# Nanobody mutations against an oxidoreductase C-terminal domain-containing protein

The target was a bacterial oxidoreductase C-terminal domain-containing protein.

Target sequence: MPWQWSDQYDLKLQMAGIKNECDRTVLRGAPSSQRFCIFHLKEDRLHCVEAINSPQEFASGKQFIAAGARIDVERLGNPAVPLNDAIA

Starting nanobody, numbered sequentially along the chain: QVQLQESGGGLVQAGGSLRLSCAASGRGLNFLLMGWFRQAPGKEREFVAAVIWDTGFTYYADSVKGRFTISRDNAKNTVFLQMNSLKPEDTAVYYCAGYNYYTRGSENYVREYWGKGTQVTVSS

All structures and binding changes were predicted computationally, and none was confirmed by measurement.

## E112Y

Predicted affinity for the target was essentially unchanged after E112Y. In the binder's CDR3, Glu112 had hydrogen-bonded to target Gln34, whereas tyrosine rested against Gln34 and Leu11. The added packing may have offset the lost bond. The starting design remained the incumbent, the best design so far.

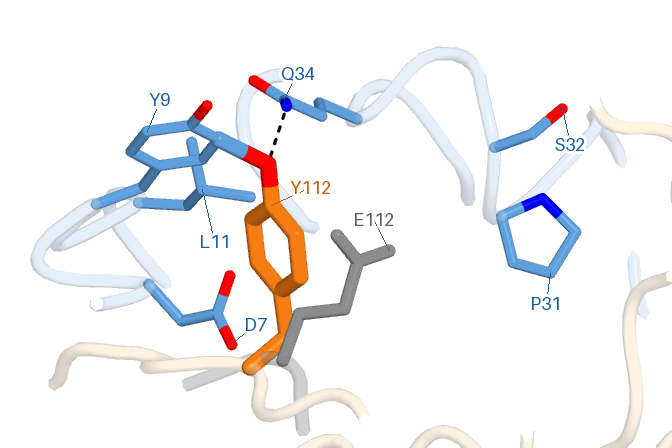
E112Y near target Leu11 and Gln34, with the old side chain in gray, the new one in orange and target residues in blue. In every panel, a dashed line is a polar contact in that particular model; some don't hold up in repeat predictions, and the text doesn't count them.

## L32F/Y101P

The binder bearing L32F/Y101P was predicted to engage the target far less tightly than the incumbent. In CDR1, Phe32 kept leucine's contact with target Ile52 and added Ile38, but neighboring binder Leu33 lost target Phe36. In CDR3, Pro101 only grazed target Leu13, against which tyrosine had packed. Crowding by the ring or backbone restriction by proline could have been responsible, and both mutations were discarded.

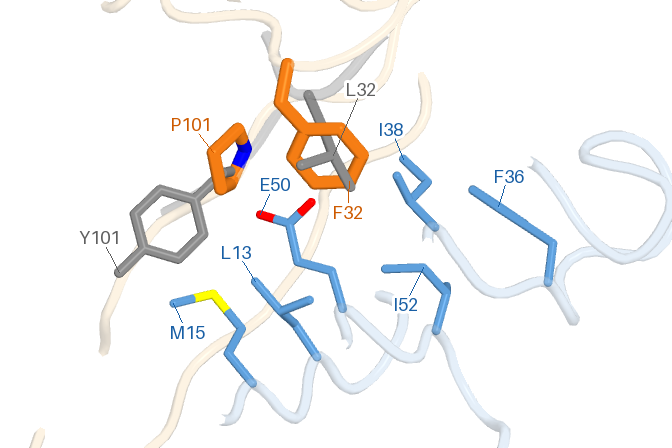
L32F/Y101P with target Leu13, Phe36, Ile38 and Ile52.

## L33F

The modelled interface after L33F was plausibly as stable as before. This CDR1 side chain still touched target Pro31 and Phe36 and now reached Ile38. However, binder Leu32 lost target Ile52 and binder Tyr99 stopped packing on Pro31, so the larger ring appeared to redistribute contacts without net benefit. Leucine was retained.

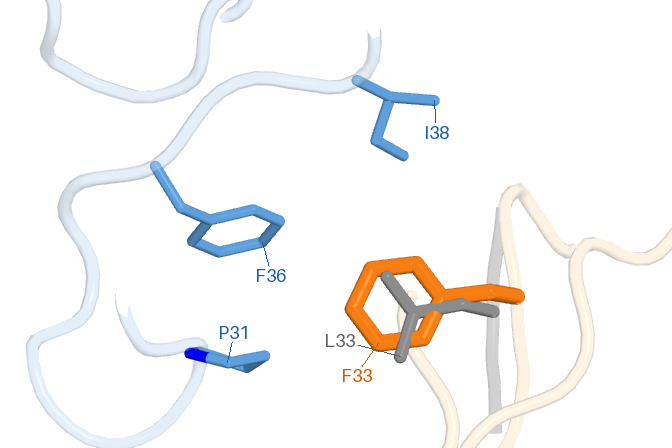
L33F beside target Pro31, Phe36 and Ile38.

## E112L

Against the incumbent, the E112L mutant won on predicted affinity and was carried forward. Leucine gave up the hydrogen bond to target Gln34 and made no persistent contact in this model, while binder Glu107 and Val110 gained packing on target Lys12 and Ile52, respectively. The contacts did not clearly explain the gain. Removing the charge seemed insufficient as a reason, since tyrosine had done so without benefit.

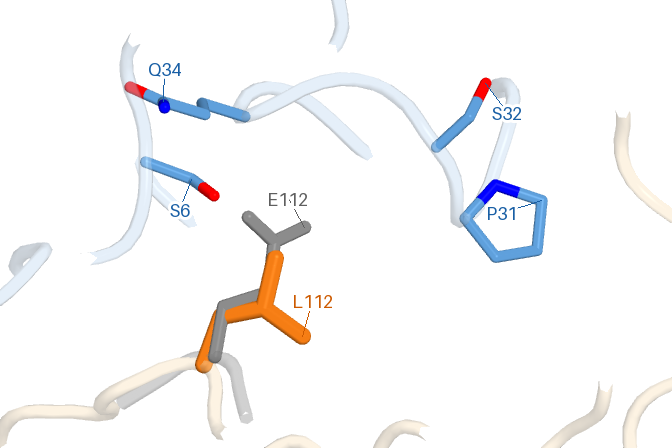
E112L near target Pro31, Ser32 and Gln34.

## Y101R

The Y101R mutant was predicted to bind more strongly than the incumbent, and replaced it. Arginine preserved tyrosine's packing on target Leu13 and added a salt bridge to Glu50, while binder Leu32 gained contacts with target Phe36 and Glu50. A long aliphatic stem ending in a positive charge suited this mixed surface, and the salt bridge apparently outweighed any repulsion from nearby target Lys19.

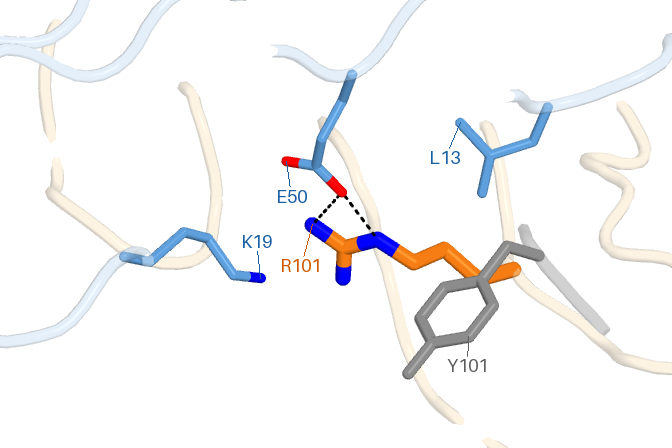
Y101R among target Leu13, Lys19 and Glu50.

## L33E

L33E made for a worse binder in the prediction and was dropped. Leu33 had packed on target Phe36, whereas glutamate touched only Pro31. In CDR2, binder Tyr59 also lost its hydrogen bonds to the backbone of target Thr25 and Leu27. A carboxylate was probably costly to desolvate on a patch that had accommodated both leucine and phenylalanine.

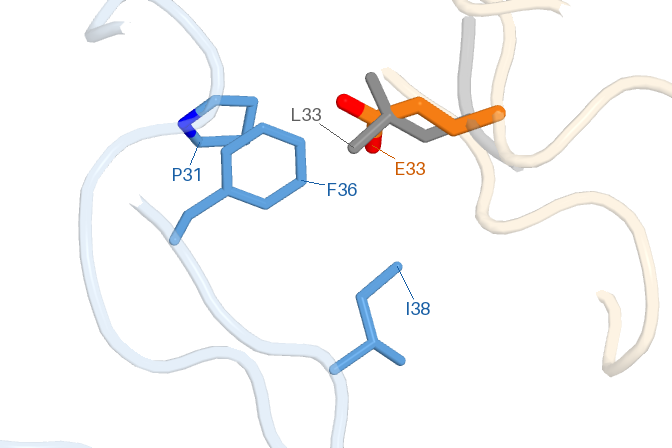
L33E with target Pro31, Phe36 and Ile38.

## R101P/Y109R

Predicted affinity was reduced after R101P/Y109R, and neither mutation was kept. Proline forfeited the salt bridge to target Glu50 and most of the contact with Leu13. In CDR3, Arg109 exchanged tyrosine's packing on target Leu11 and Lys12 for a salt bridge and a backbone hydrogen bond with Asp10. Binder Glu107 also lost its salt bridge to Lys12. The new polar contacts apparently did not cover these losses, although neither mutation was tested alone.

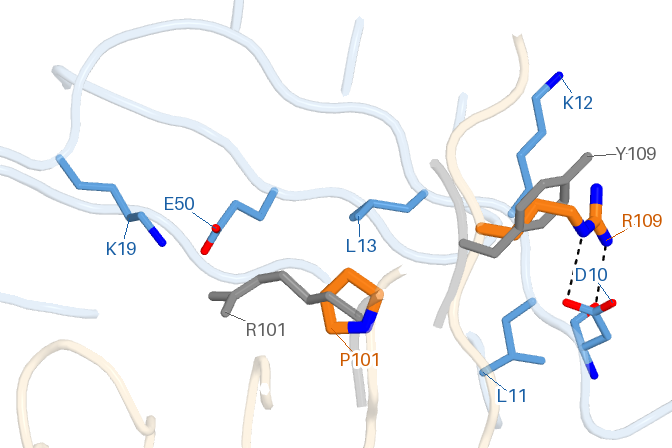
R101P/Y109R with target Asp10, Lys12, Leu13 and Glu50.

## Y59N

The binder bearing Y59N was expected to engage the target about as tightly as the incumbent, which stayed in place. Asparagine kept the CDR2 contact with target Leu27 but lacked tyrosine's hydrogen bonds to the Thr25 and Leu27 backbone. Those bonds therefore seemed to contribute little net stability, perhaps because water could replace them.

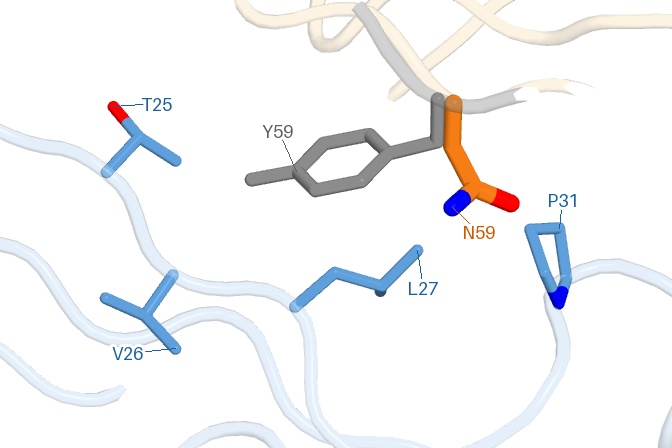
Y59N beside target Thr25 and Leu27.

## N108Y

After N108Y, the computed interface was plausibly no more or less stable, and asparagine was retained. Both residues packed on target Leu13 and formed a main-chain hydrogen bond with it, which required no particular side chain at this CDR3 position. Tyrosine additionally reached target Met15, to no evident advantage.

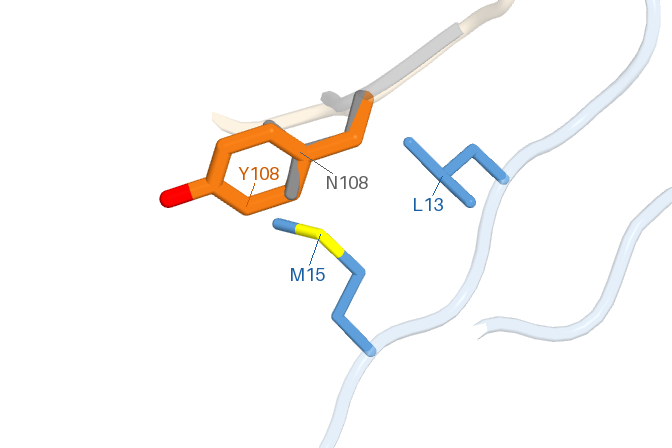
N108Y with target Leu13 and Met15.

## I52V

The I52V mutant tied with the incumbent on predicted affinity and was not adopted. Although shorter by a methylene group, valine at this CDR2 position maintained the packing on target Thr25 and Ile38. Binder Leu33 and Phe57 lost contact with target Phe36 and Arg24, respectively, without apparent cost.

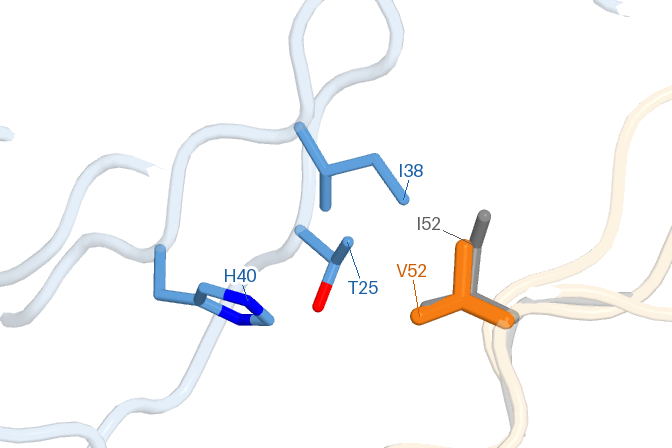
Binder I52V near target Thr25, Ile38 and His40.

## Y99T

The Y99T mutant was predicted to bind more weakly than the incumbent and was discarded. In CDR3, Tyr99 had packed on target Pro31 and Phe36 and hydrogen-bonded to the Pro31 backbone. Threonine maintained no target contact, and was probably too short to cover this hydrophobic patch.

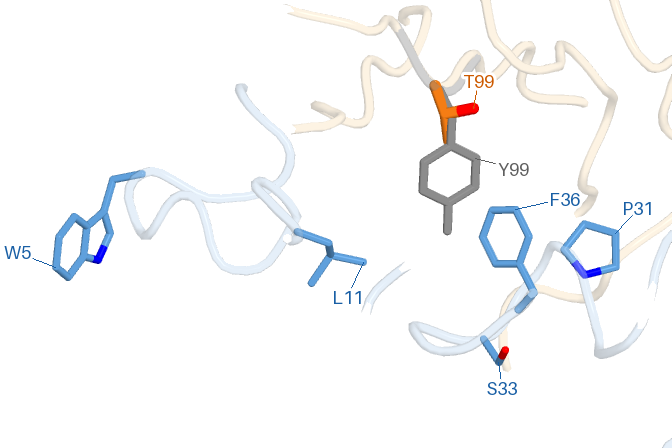
Y99T with target Leu11, Pro31 and Phe36.

## L32F/D54E

L32F/D54E made for a much worse binder in the model, and the incumbent stood. Phe32 touched the same target residues as leucine: Phe36, Ile38, Glu50 and Ile52. In CDR2, Glu54, like aspartate, formed a salt bridge with target Lys19 while lying near the like-charged Glu50. These similar contacts did not explain so large a drop. As with L32F/Y101P, binder Leu33 lost target Phe36, which suggested crowding by Phe32 without isolating it as the cause.

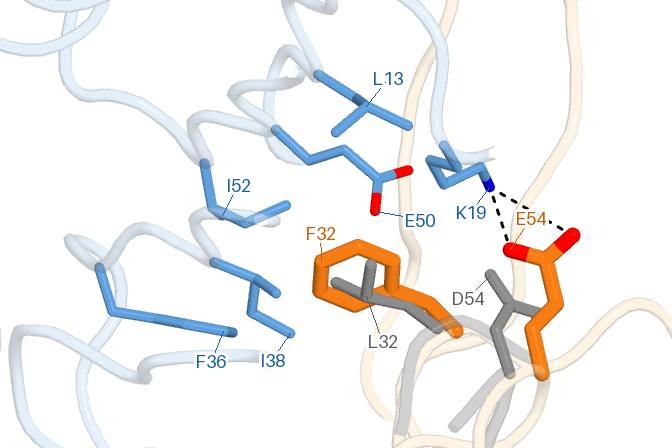
L32F/D54E with target Lys19, Phe36, Ile38, Glu50 and Ile52.

## E107D

Computed affinity was about the same after E107D, so glutamate was kept. The shorter aspartate preserved the CDR3 salt bridge to target Lys12 and also packed against it. The flexible lysine could presumably reach either acid.

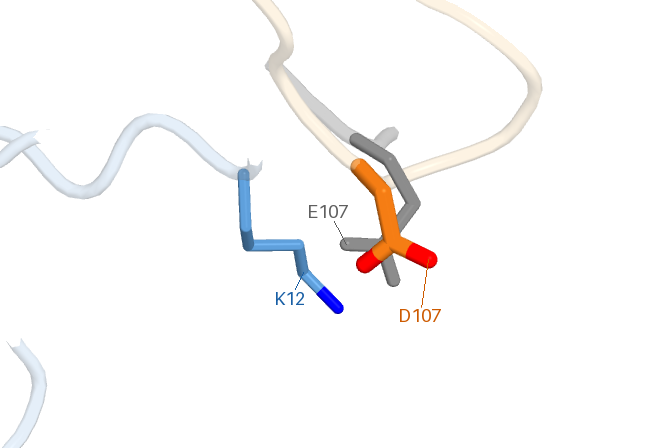
E107D beside target Lys12.

## L112F

The binder bearing L112F was predicted to hold the target as tightly as the incumbent. By this stage, binder Leu112 formed a main-chain hydrogen bond with target Tyr9. Phenylalanine kept that bond and added packing on target Trp5 and Tyr9, while binder Tyr99 gained a hydrogen bond to Tyr9. As with tyrosine earlier, the added contacts brought no clear gain, and leucine stayed.

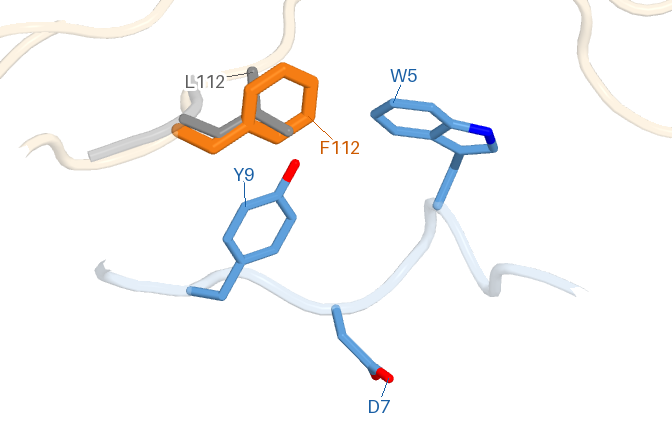
L112F with target Trp5, Asp7 and Tyr9.

## A50L/Y99G

The predicted interface after A50L/Y99G was plausibly as stable as the incumbent's, and the pair was not carried forward. Glycine removed all of binder Tyr99's contacts with target Pro31 and Phe36. In CDR2, Leu50 reached Pro31, where alanine had made no lasting contact. Given the loss with Y99T, leucine may have compensated by covering Pro31 from another position, although glycine might simply have been better tolerated than threonine.

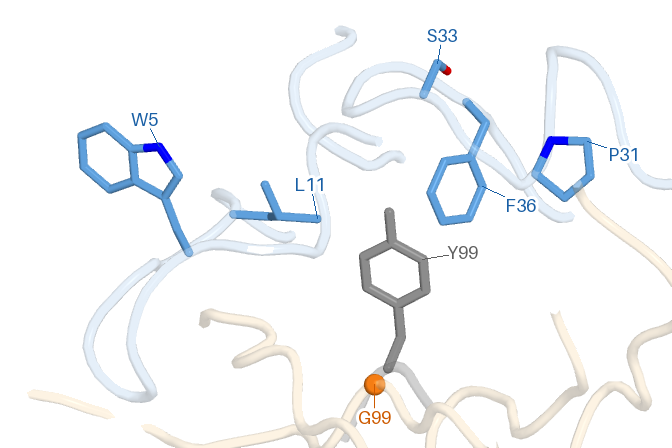
Y99G with target Leu11, Pro31 and Phe36.

## Y59L/Y99F

The Y59L/Y99F mutant beat the incumbent on predicted affinity and was adopted. Leu59 lost tyrosine's hydrogen bonds to the target backbone but kept the contact with Leu27 and added Pro31. Phe99 lost the hydrogen bond to Pro31, retained packing on Pro31 and Phe36, and gained target Leu11. Both mutations traded polar bonds for broader nonpolar contact, which probably suited this hydrophobic surface, but their contributions could not be separated.

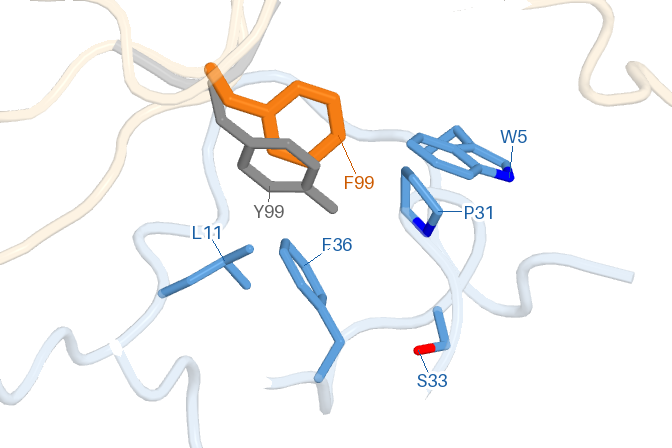
Y99F among target Leu11, Pro31 and Phe36.

## N108H

The N108H mutant was predicted to bind about as strongly as the incumbent and was not kept. Histidine preserved the packing and main-chain hydrogen bond with target Leu13 and, like tyrosine, reached Met15. Binder framework residues Phe37 and Trp114 also gained contact with target Trp3. The result again suggested that side-chain identity mattered little at position 108.

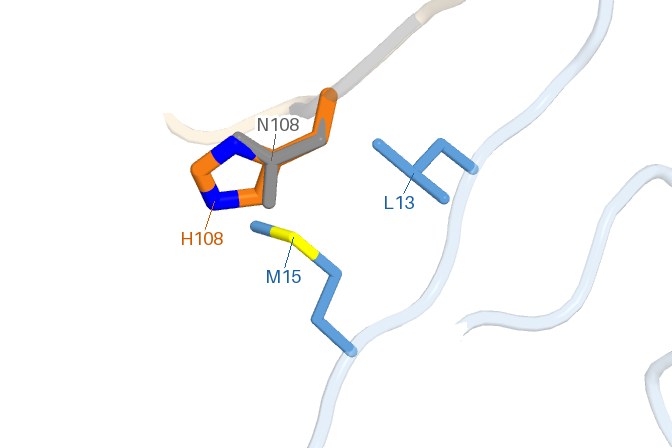
N108H beside target Leu13 and Met15.

## Best design and target preferences

The best design combined Y59L/Y99F/Y101R/E112L. It was predicted to bind far more strongly than the starting nanobody, with a confidently modelled interface.

Its sequence was: QVQLQESGGGLVQAGGSLRLSCAASGRGLNFLLMGWFRQAPGKEREFVAAVIWDTGFTLYADSVKGRFTISRDNAKNTVFLQMNSLKPEDTAVYYCAGFNRYTRGSENYVRLYWGKGTQVTVSS

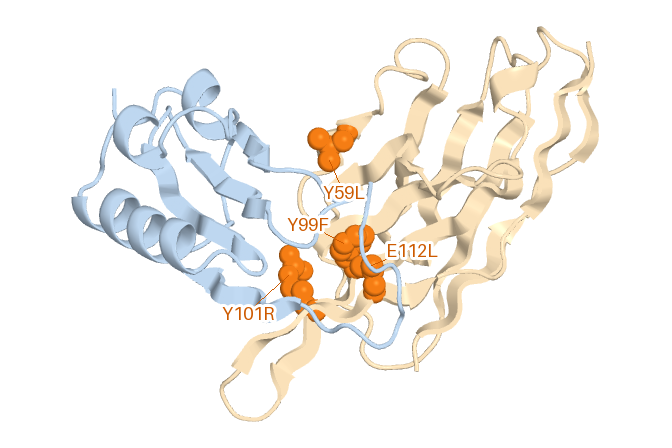
The whole final complex, with the target in pale blue, the binder in pale orange and side chains that differ from the start as orange spheres.

The predictions favored nonpolar coverage of target Leu11, Leu27, Pro31, Phe36, Ile38 and Ile52. Binder Leu32 and Leu33 supplied part of it, and Leu59 with Phe99 outperformed the hydrogen-bonding tyrosines. Binder position 52 accepted isoleucine or valine against target Thr25 and Ile38. Leucine was preferred over glutamate at binder position 112 and finally lay against target Trp5, with phenylalanine a comparable alternative.

The models also favored complementary charges. Binder Arg101 offered the clearest case, pairing with target Glu50 while packing on Leu13. Binder Asp54, Glu107 and Arg111 paired with target Lys19, Lys12 and Asp10, respectively, and either acid served at position 107. The main chain of binder residues 108 and 110 hydrogen-bonded to the target strand at Leu13 and Leu11, and larger side chains at 108 added no predicted affinity.

The predictions argued against glutamate at binder position 33 and against shortening residue 99 to threonine. Phenylalanine at 32 and proline at 101 also warranted caution, since every mutant containing either was predicted to bind more weakly, although each was tested only alongside another mutation.